The target is an Mth938-like domain-containing protein from Chromatiaceae.

Target sequence: MKFSEILDPKALRIEAYDADHFRISGQVFAHAVLLLPPAEVQPWRSGPASTITGADLEPLFNARPQVILIGTGANHCMPPPSLMAAATERGIGIEWMRTGAACRTYNLLASEGRRVATGLLLEHD

Starting minibinder: NSSLREELREILREIKEFGLDELRRSLREAEKDPSFVDFDLEDFVETAITQARVYLRDYRRRSGSKEVSERFREIIRKLRRVWRRLR

Computed backbone of the complex, before any changes:
Amino acid sequence: MKFSEILDPKALRIEAYDADHFRISGQVFAHAVLLLPPAEVQPWRSGPASTITGADLEPLFNARPQVILIGTGANHCMPPPSLMAAATERGIGIEWMRTGAACRTYNLLASEGRRVATGLLLEHD
Amino acid sequence: NSSLREELREILREIKEFGLDELRRSLREAEKDPSFVDFDLEDFVETAITQARVYLRDYRRRSGSKEVSERFREIIRKLRRVWRRLR
């Protein structure tokens, strides 16, 4: 165990994903997930990205991250203006992208020490 | 496909010319990341747009430099043009 890991616990790392699951820090999740700083994984929500509501984003907002990433599954989704406005009002950046890009972006931002939260839908939904 | 890769190379060169070193380093790390089996060009461009937007937001919060902000916006605009052609 590295000294930095003792003083500053390691952020989550998304090791793999496909249509059916995520592998995150050695654990497998077969459902949509929230990744909340510093290192918490929770079940998120069901349904396609077009049905995401403000309530679905509340855990992400409550984590008070610098940025929120929304992984929308296999297809692009137009971010609802009301959800974008909610993030702007709180001073939190929010980015919407396909889940594959979101996973990679999460790993990059987390490895840079940024306080990032993400909600990830599975690609087959 | 090869024409879009060449356009992306030009954008990466412009990032260097604009002095956007954090973004340049971030994109090089994204290119090297072995974690994902099927990281394609569309995924890379989506990542690049997001990283650029994150760094733009940081600069606006810290300094509000209009020159640096405009450089980021130009890069984001060009990346979005590439992205729309990949869809």

All structures and effects on binding described here come from computation rather than experiment.

The first step introduces D43S+R61I into the binder, and the modelled interface deteriorates. D43 forms a salt bridge with target R98 that a neutral serine cannot reproduce, while R61 has no consistent partner. The variant cannot be placed reliably, and although the missing charge is a plausible cause, the two mutations are not separated.

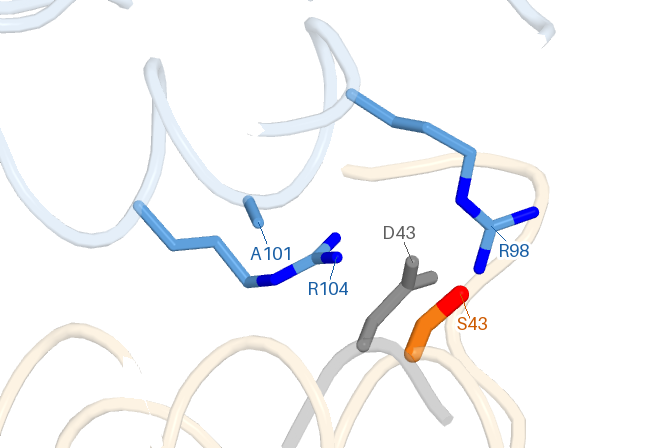
D43S near target R98, A101 and R104, with the old side chain in gray, the new one in orange and target residues in blue. In every panel, a dashed line is a polar contact in that particular model; the text goes by what most predictions agree on, which may be fewer bonds.

With F36L+R87K, predicted affinity is essentially unchanged. In the binder's loop, leucine rests against the same target residues as F36, namely Y17, C103 and R104, and the terminal lysine gives up only a marginal contact with target H76. The starting design remains the incumbent.

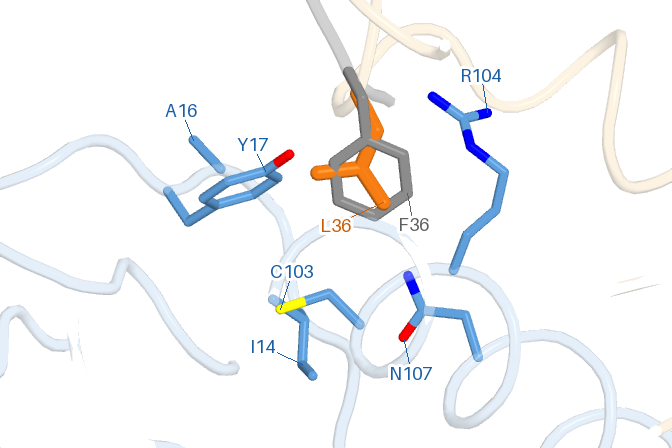
F36L among target I14, A16, Y17, C103, R104 and N107.

Predicted affinity decreases with A30R+E46F, which has no well-defined binding mode. Binder A30 lies against target L108 and makes a backbone hydrogen bond to R104, so an arginine here could meet a like charge. Binder E46 engages both the charge and the backbone of target R98, polar interactions that a phenyl ring cannot supply. Either mutation could be responsible.

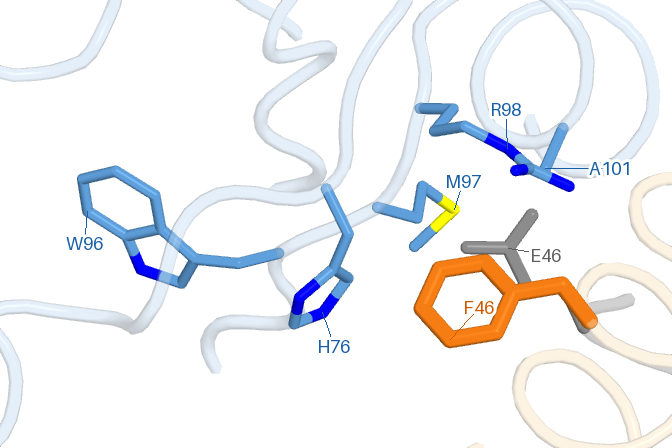
E46F beside target H76, W96, M97, R98 and A101.

The modelled interface also deteriorates under E46M+T50K, leaving the binder's position uncertain. Methionine again removes the carboxylate facing target R98. Lysine puts a long, charged side chain where T50 fits against target E95, M97 and T105, and may suit the methionine surface poorly despite the nearby glutamate.

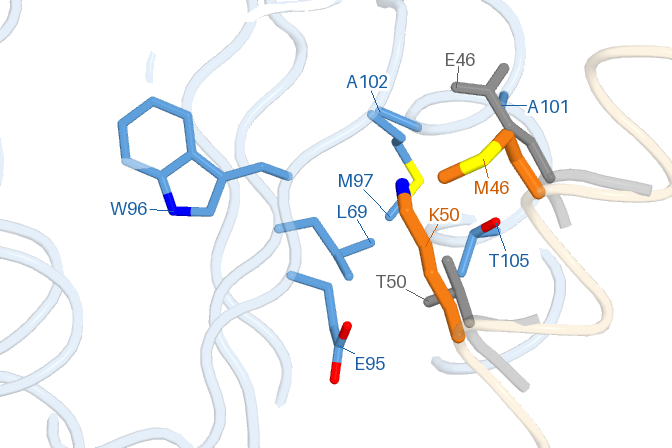
T50K+E46M, superposed on the earlier design's pose, near target E95, M97, A101 and T105.

F36K alone decreases predicted affinity, and no dependable complex emerges. The phenylalanine covers target Y17, C103 and R104, so lysine probably trades useful nonpolar contact for a positive charge beside an arginine.

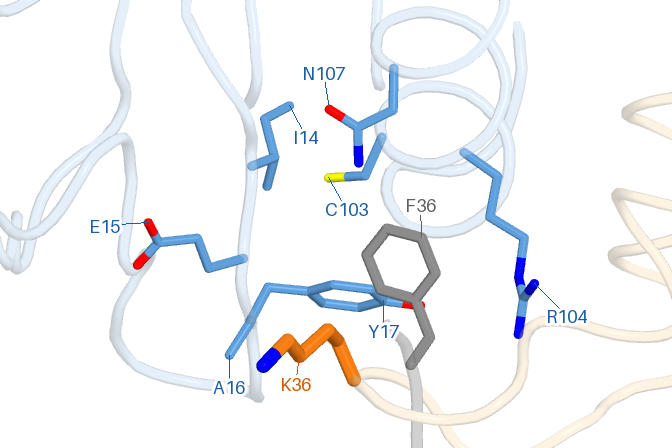
F36K facing target Y17, C103, R104 and their neighbours.

F36W+V54Q causes the modelled interface to deteriorate, again without a settled orientation. Tryptophan may be too bulky for the site of F36, and glutamine replaces a compact hydrophobic side chain lying against target L109 and R114 with a longer, polar one. Their individual effects are unknown.

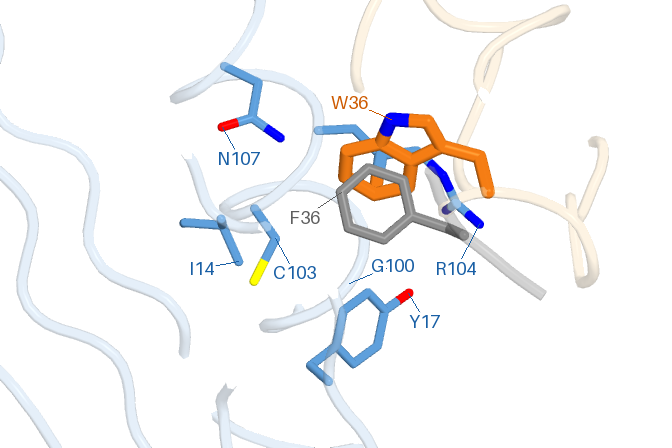
F36W near target I14, Y17, C103 and R104.

For E29D+F36M, the modelled interface holds roughly level and the incumbent stays. Either acid at binder position 29 only grazes target L108. Methionine keeps the contact with target R104 but not those with Y17 and C103, suggesting that this design tolerates a looser nonpolar fit at position 36.

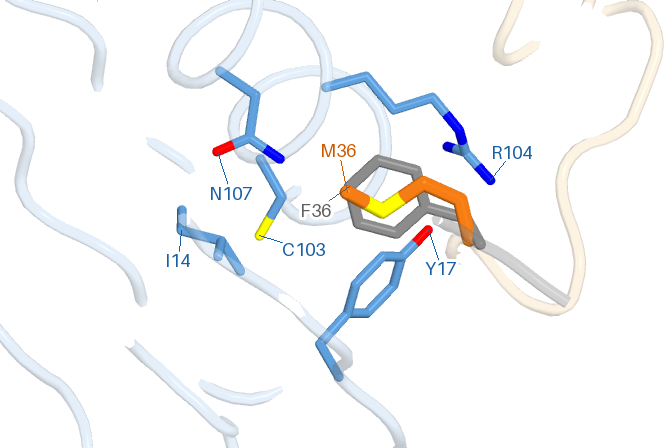
F36M with target I14, Y17, C103, R104 and N107.

S26L decreases predicted affinity and leaves the docking unresolved. The serine, on the binder's second helix, hydrogen-bonds to target E112. Leucine has no hydroxyl and may be too large and nonpolar for a position beside a carboxylate.

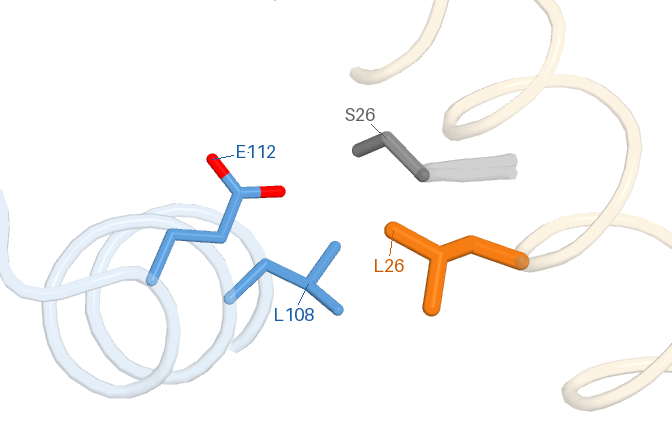
S26L, overlaid on the earlier design's pose, beside target L108 and E112.

With E22R, the modelled interface improves, and this variant becomes the incumbent. E22 has no regular contact with the target, whereas the arginine approaches target R114, a like charge that does not explain the gain. Binder Y55, however, now lies against target E112, and reversing a negative charge in the vicinity of that glutamate may also help.

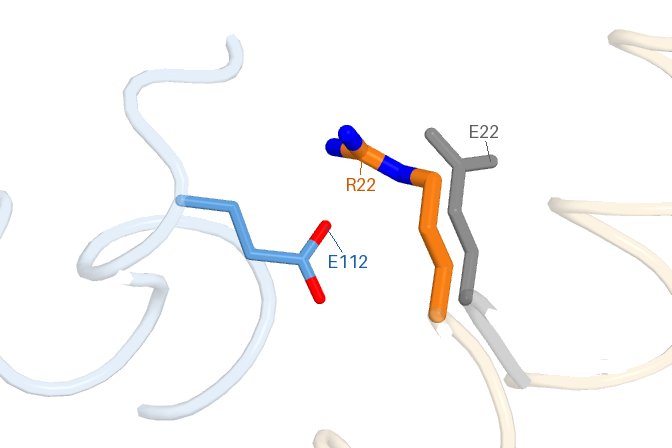
E22R and target E112.

Predicted affinity decreases sharply when R53H is added, and the complex becomes ill-defined. R53, on the binder's third helix, rests on target E95 and forms a salt bridge with it. Histidine is shorter and mostly uncharged, so it probably provides neither the reach nor the charge required.

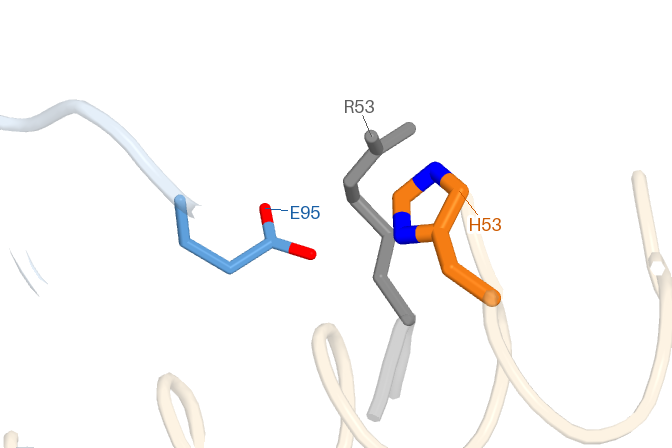
R53H, superposed on the earlier design's pose, opposite target E95.

E29S brings a decrease in predicted affinity. Both side chains merely brush target L108, so the contacts offer no explanation. Serine's lower helix propensity or the loss of a negative charge could contribute.

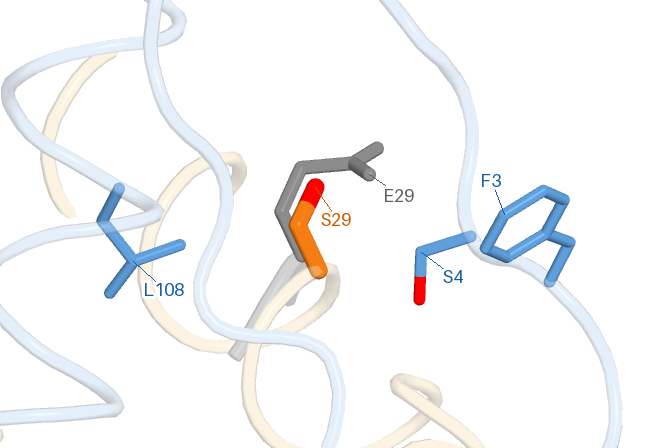
E29S near target F3, S4 and L108.

Under R60E the modelled interface deteriorates markedly, with no reliable placement of the binder. R60 has no persistent target contact to lose. The charge reversal may act through longer-range electrostatics or the binder's own fold.

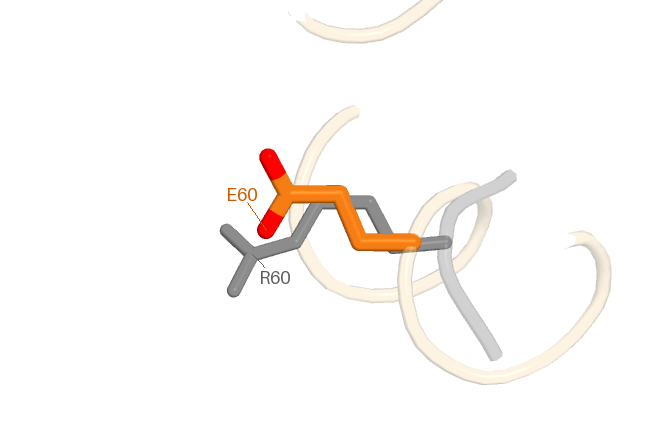
R60E, with no target residue close enough to be drawn.

F36L, now alone on the E22R incumbent, produces a large decrease in predicted affinity and no trustworthy pose. F36 still covers target Y17, C103 and R104, yet the same mutation was tolerated alongside R87K in the starting design. The contacts do not account for the difference, and leucine's suitability appears to depend on the rest of the sequence.

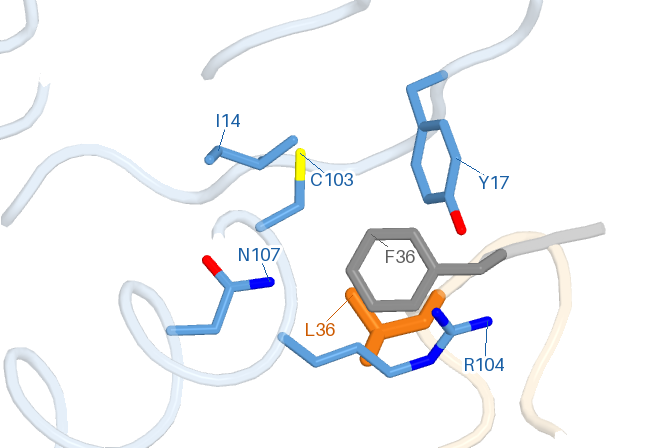
F36L beside target I14, Y17, C103, R104 and N107.

The modelled interface deteriorates severely with E46D, whose binding geometry is undetermined. Binder E46 lies across target M97 and A101 while forming a salt bridge with R98 and a hydrogen bond to its backbone. Aspartate keeps the charge but is one methylene shorter, which suggests that reach matters here. A need for both length and charge would also fit the earlier phenylalanine and methionine variants.

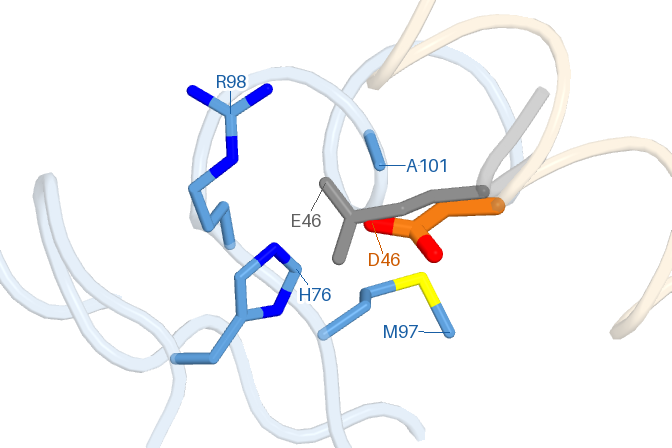
E46D among target H76, M97, R98 and A101.

A30L increases predicted affinity and is carried forward with E22R. In the incumbent, the alanine touches only target L108, whereas leucine spans L108 and R104, probably burying more of the target's helix surface. Elsewhere, binder R22 gains a salt bridge with target E112, and binder F39 comes to rest on target R104.

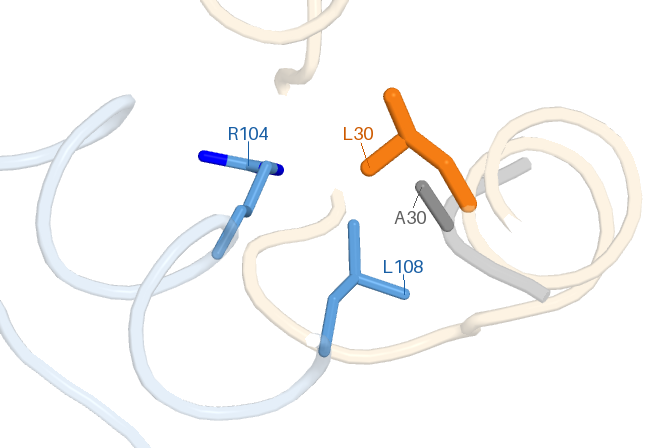
A30L against target R104 and L108.

On this new incumbent, D33F+Y55H makes the modelled interface deteriorate substantially, and the binder finds no convincing position. Phenylalanine cannot make the salt bridge from D33 to target R13. Histidine lacks the length and hydroxyl of Y55, which lies against target E112 and hydrogen-bonds to it. The loss cannot be assigned to either mutation alone.

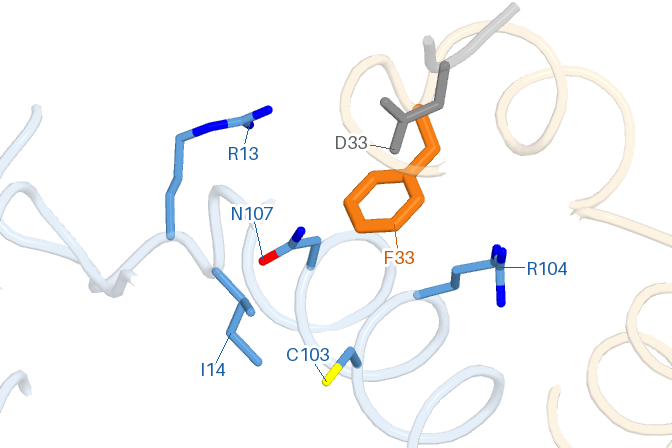
D33F near target R13, I14, C103, R104 and N107.

Predicted affinity decreases steeply with D40H+R61P, and the arrangement of the two proteins is uncertain. Binder D40 only skims target R98 and R61 has no stable partner, so direct contacts explain little. Proline may disrupt the third helix, and histidine removes an acid near a target arginine.

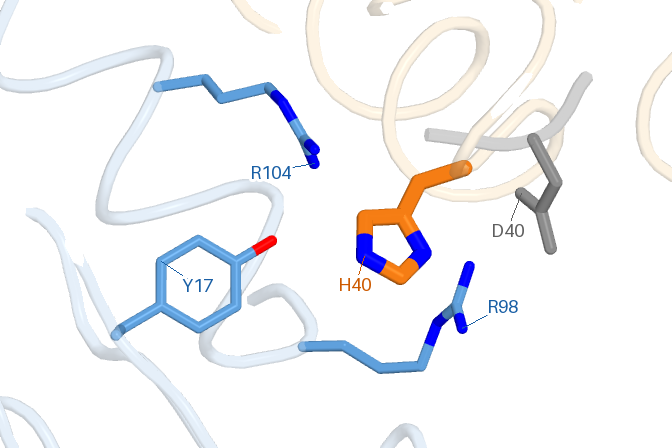
D40H with target Y17, R98 and R104.

With T47I+T50V, the modelled interface improves greatly, and both mutations join the incumbent. Binder T47 contacts target T105, while isoleucine reaches M97, A101 and R104 instead. Valine keeps T50's contacts with target E95 and M97 but not T105. Replacing two hydroxyl-bearing side chains with hydrocarbon ones plausibly suits the nonpolar patch around target M97 and A101, although neither mutation is tested alone. The gain comes even though binder D33 loses its salt bridge to target R13 and binder R53 no longer lies against target E95.

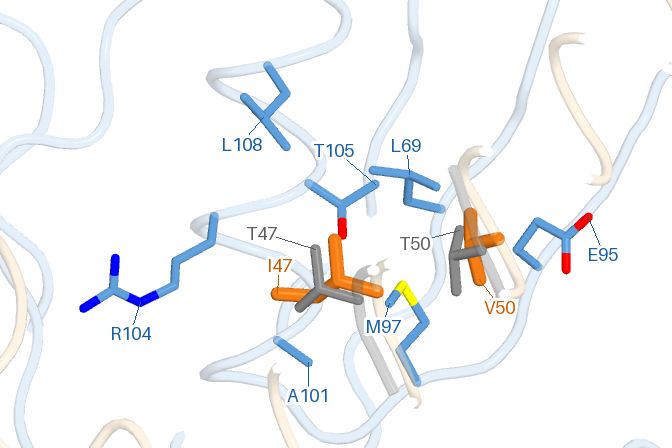
T47I+T50V facing target E95, M97, A101, R104 and T105.

S26L, applied to this incumbent, decreases predicted affinity by a wide margin. The serine now only grazes target L108 and E112, so a lost hydrogen bond cannot be the general explanation. Leucine does settle against L108, but three other contacts disappear: binder E46 with target A101, binder I47 with target M97, and binder Q51 with target L108. The added bulk may displace the third helix, which would fit both results for this mutation.

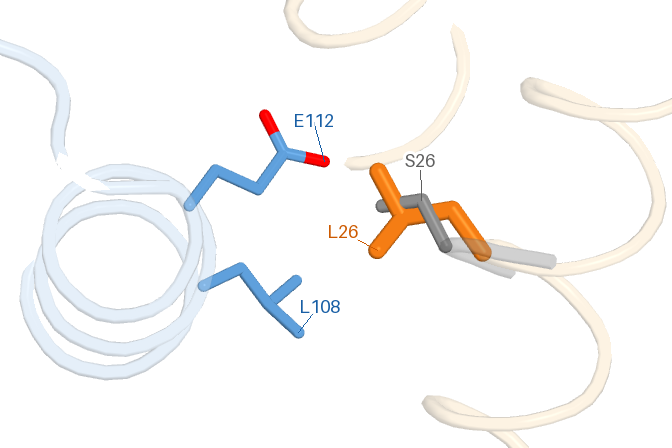
S26L next to target L108 and E112.

The best design overall is E22R+A30L+T47I+T50V. Its predicted affinity is far higher than that of the starting design, and its interface is modelled with confidence.

Final sequence: NSSLREELREILREIKEFGLDRLRRSLRELEKDPSFVDFDLEDFVEIAIVQARVYLRDYRRRSGSKEVSERFREIIRKLRRVWRRLR

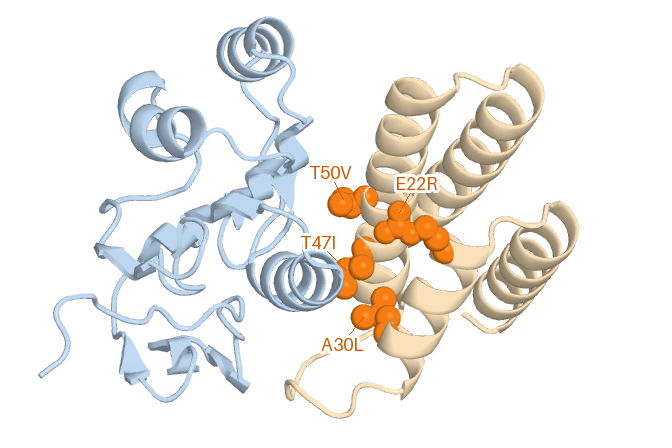
The final complex, with the target in pale blue, the binder in pale orange and side chains that differ from the start as orange spheres.

For this target, the predictions favor a nonpolar centre bordered by complementary charges. On the binder, L30 covers target R104 and L108, while I47 and V50, supported only as a pair, cover the surface around target M97 and A101. Phenylalanine is the safest choice at binder position 36, where it lies against target I14, A16, Y17 and R104.

At the border, the predictions favor glutamate at binder position 46 for target R98, accompanied by E42 and D43, and arginine at position 53 for target E95, accompanied by R57. Binder R22 and Y55 engage target E112. The final model also pairs binder D33 with target R104, binder D58 with target R114 and binder V54 with target L109, though none of these is tested in isolation.

The predictions argue against shortening the charged side chains at binder positions 46 and 53, placing lysine at 36, or enlarging the small serine at 26 to leucine. They also favor keeping an acid at 29 and arginine at 60, even though these positions make little or no direct contact with the target.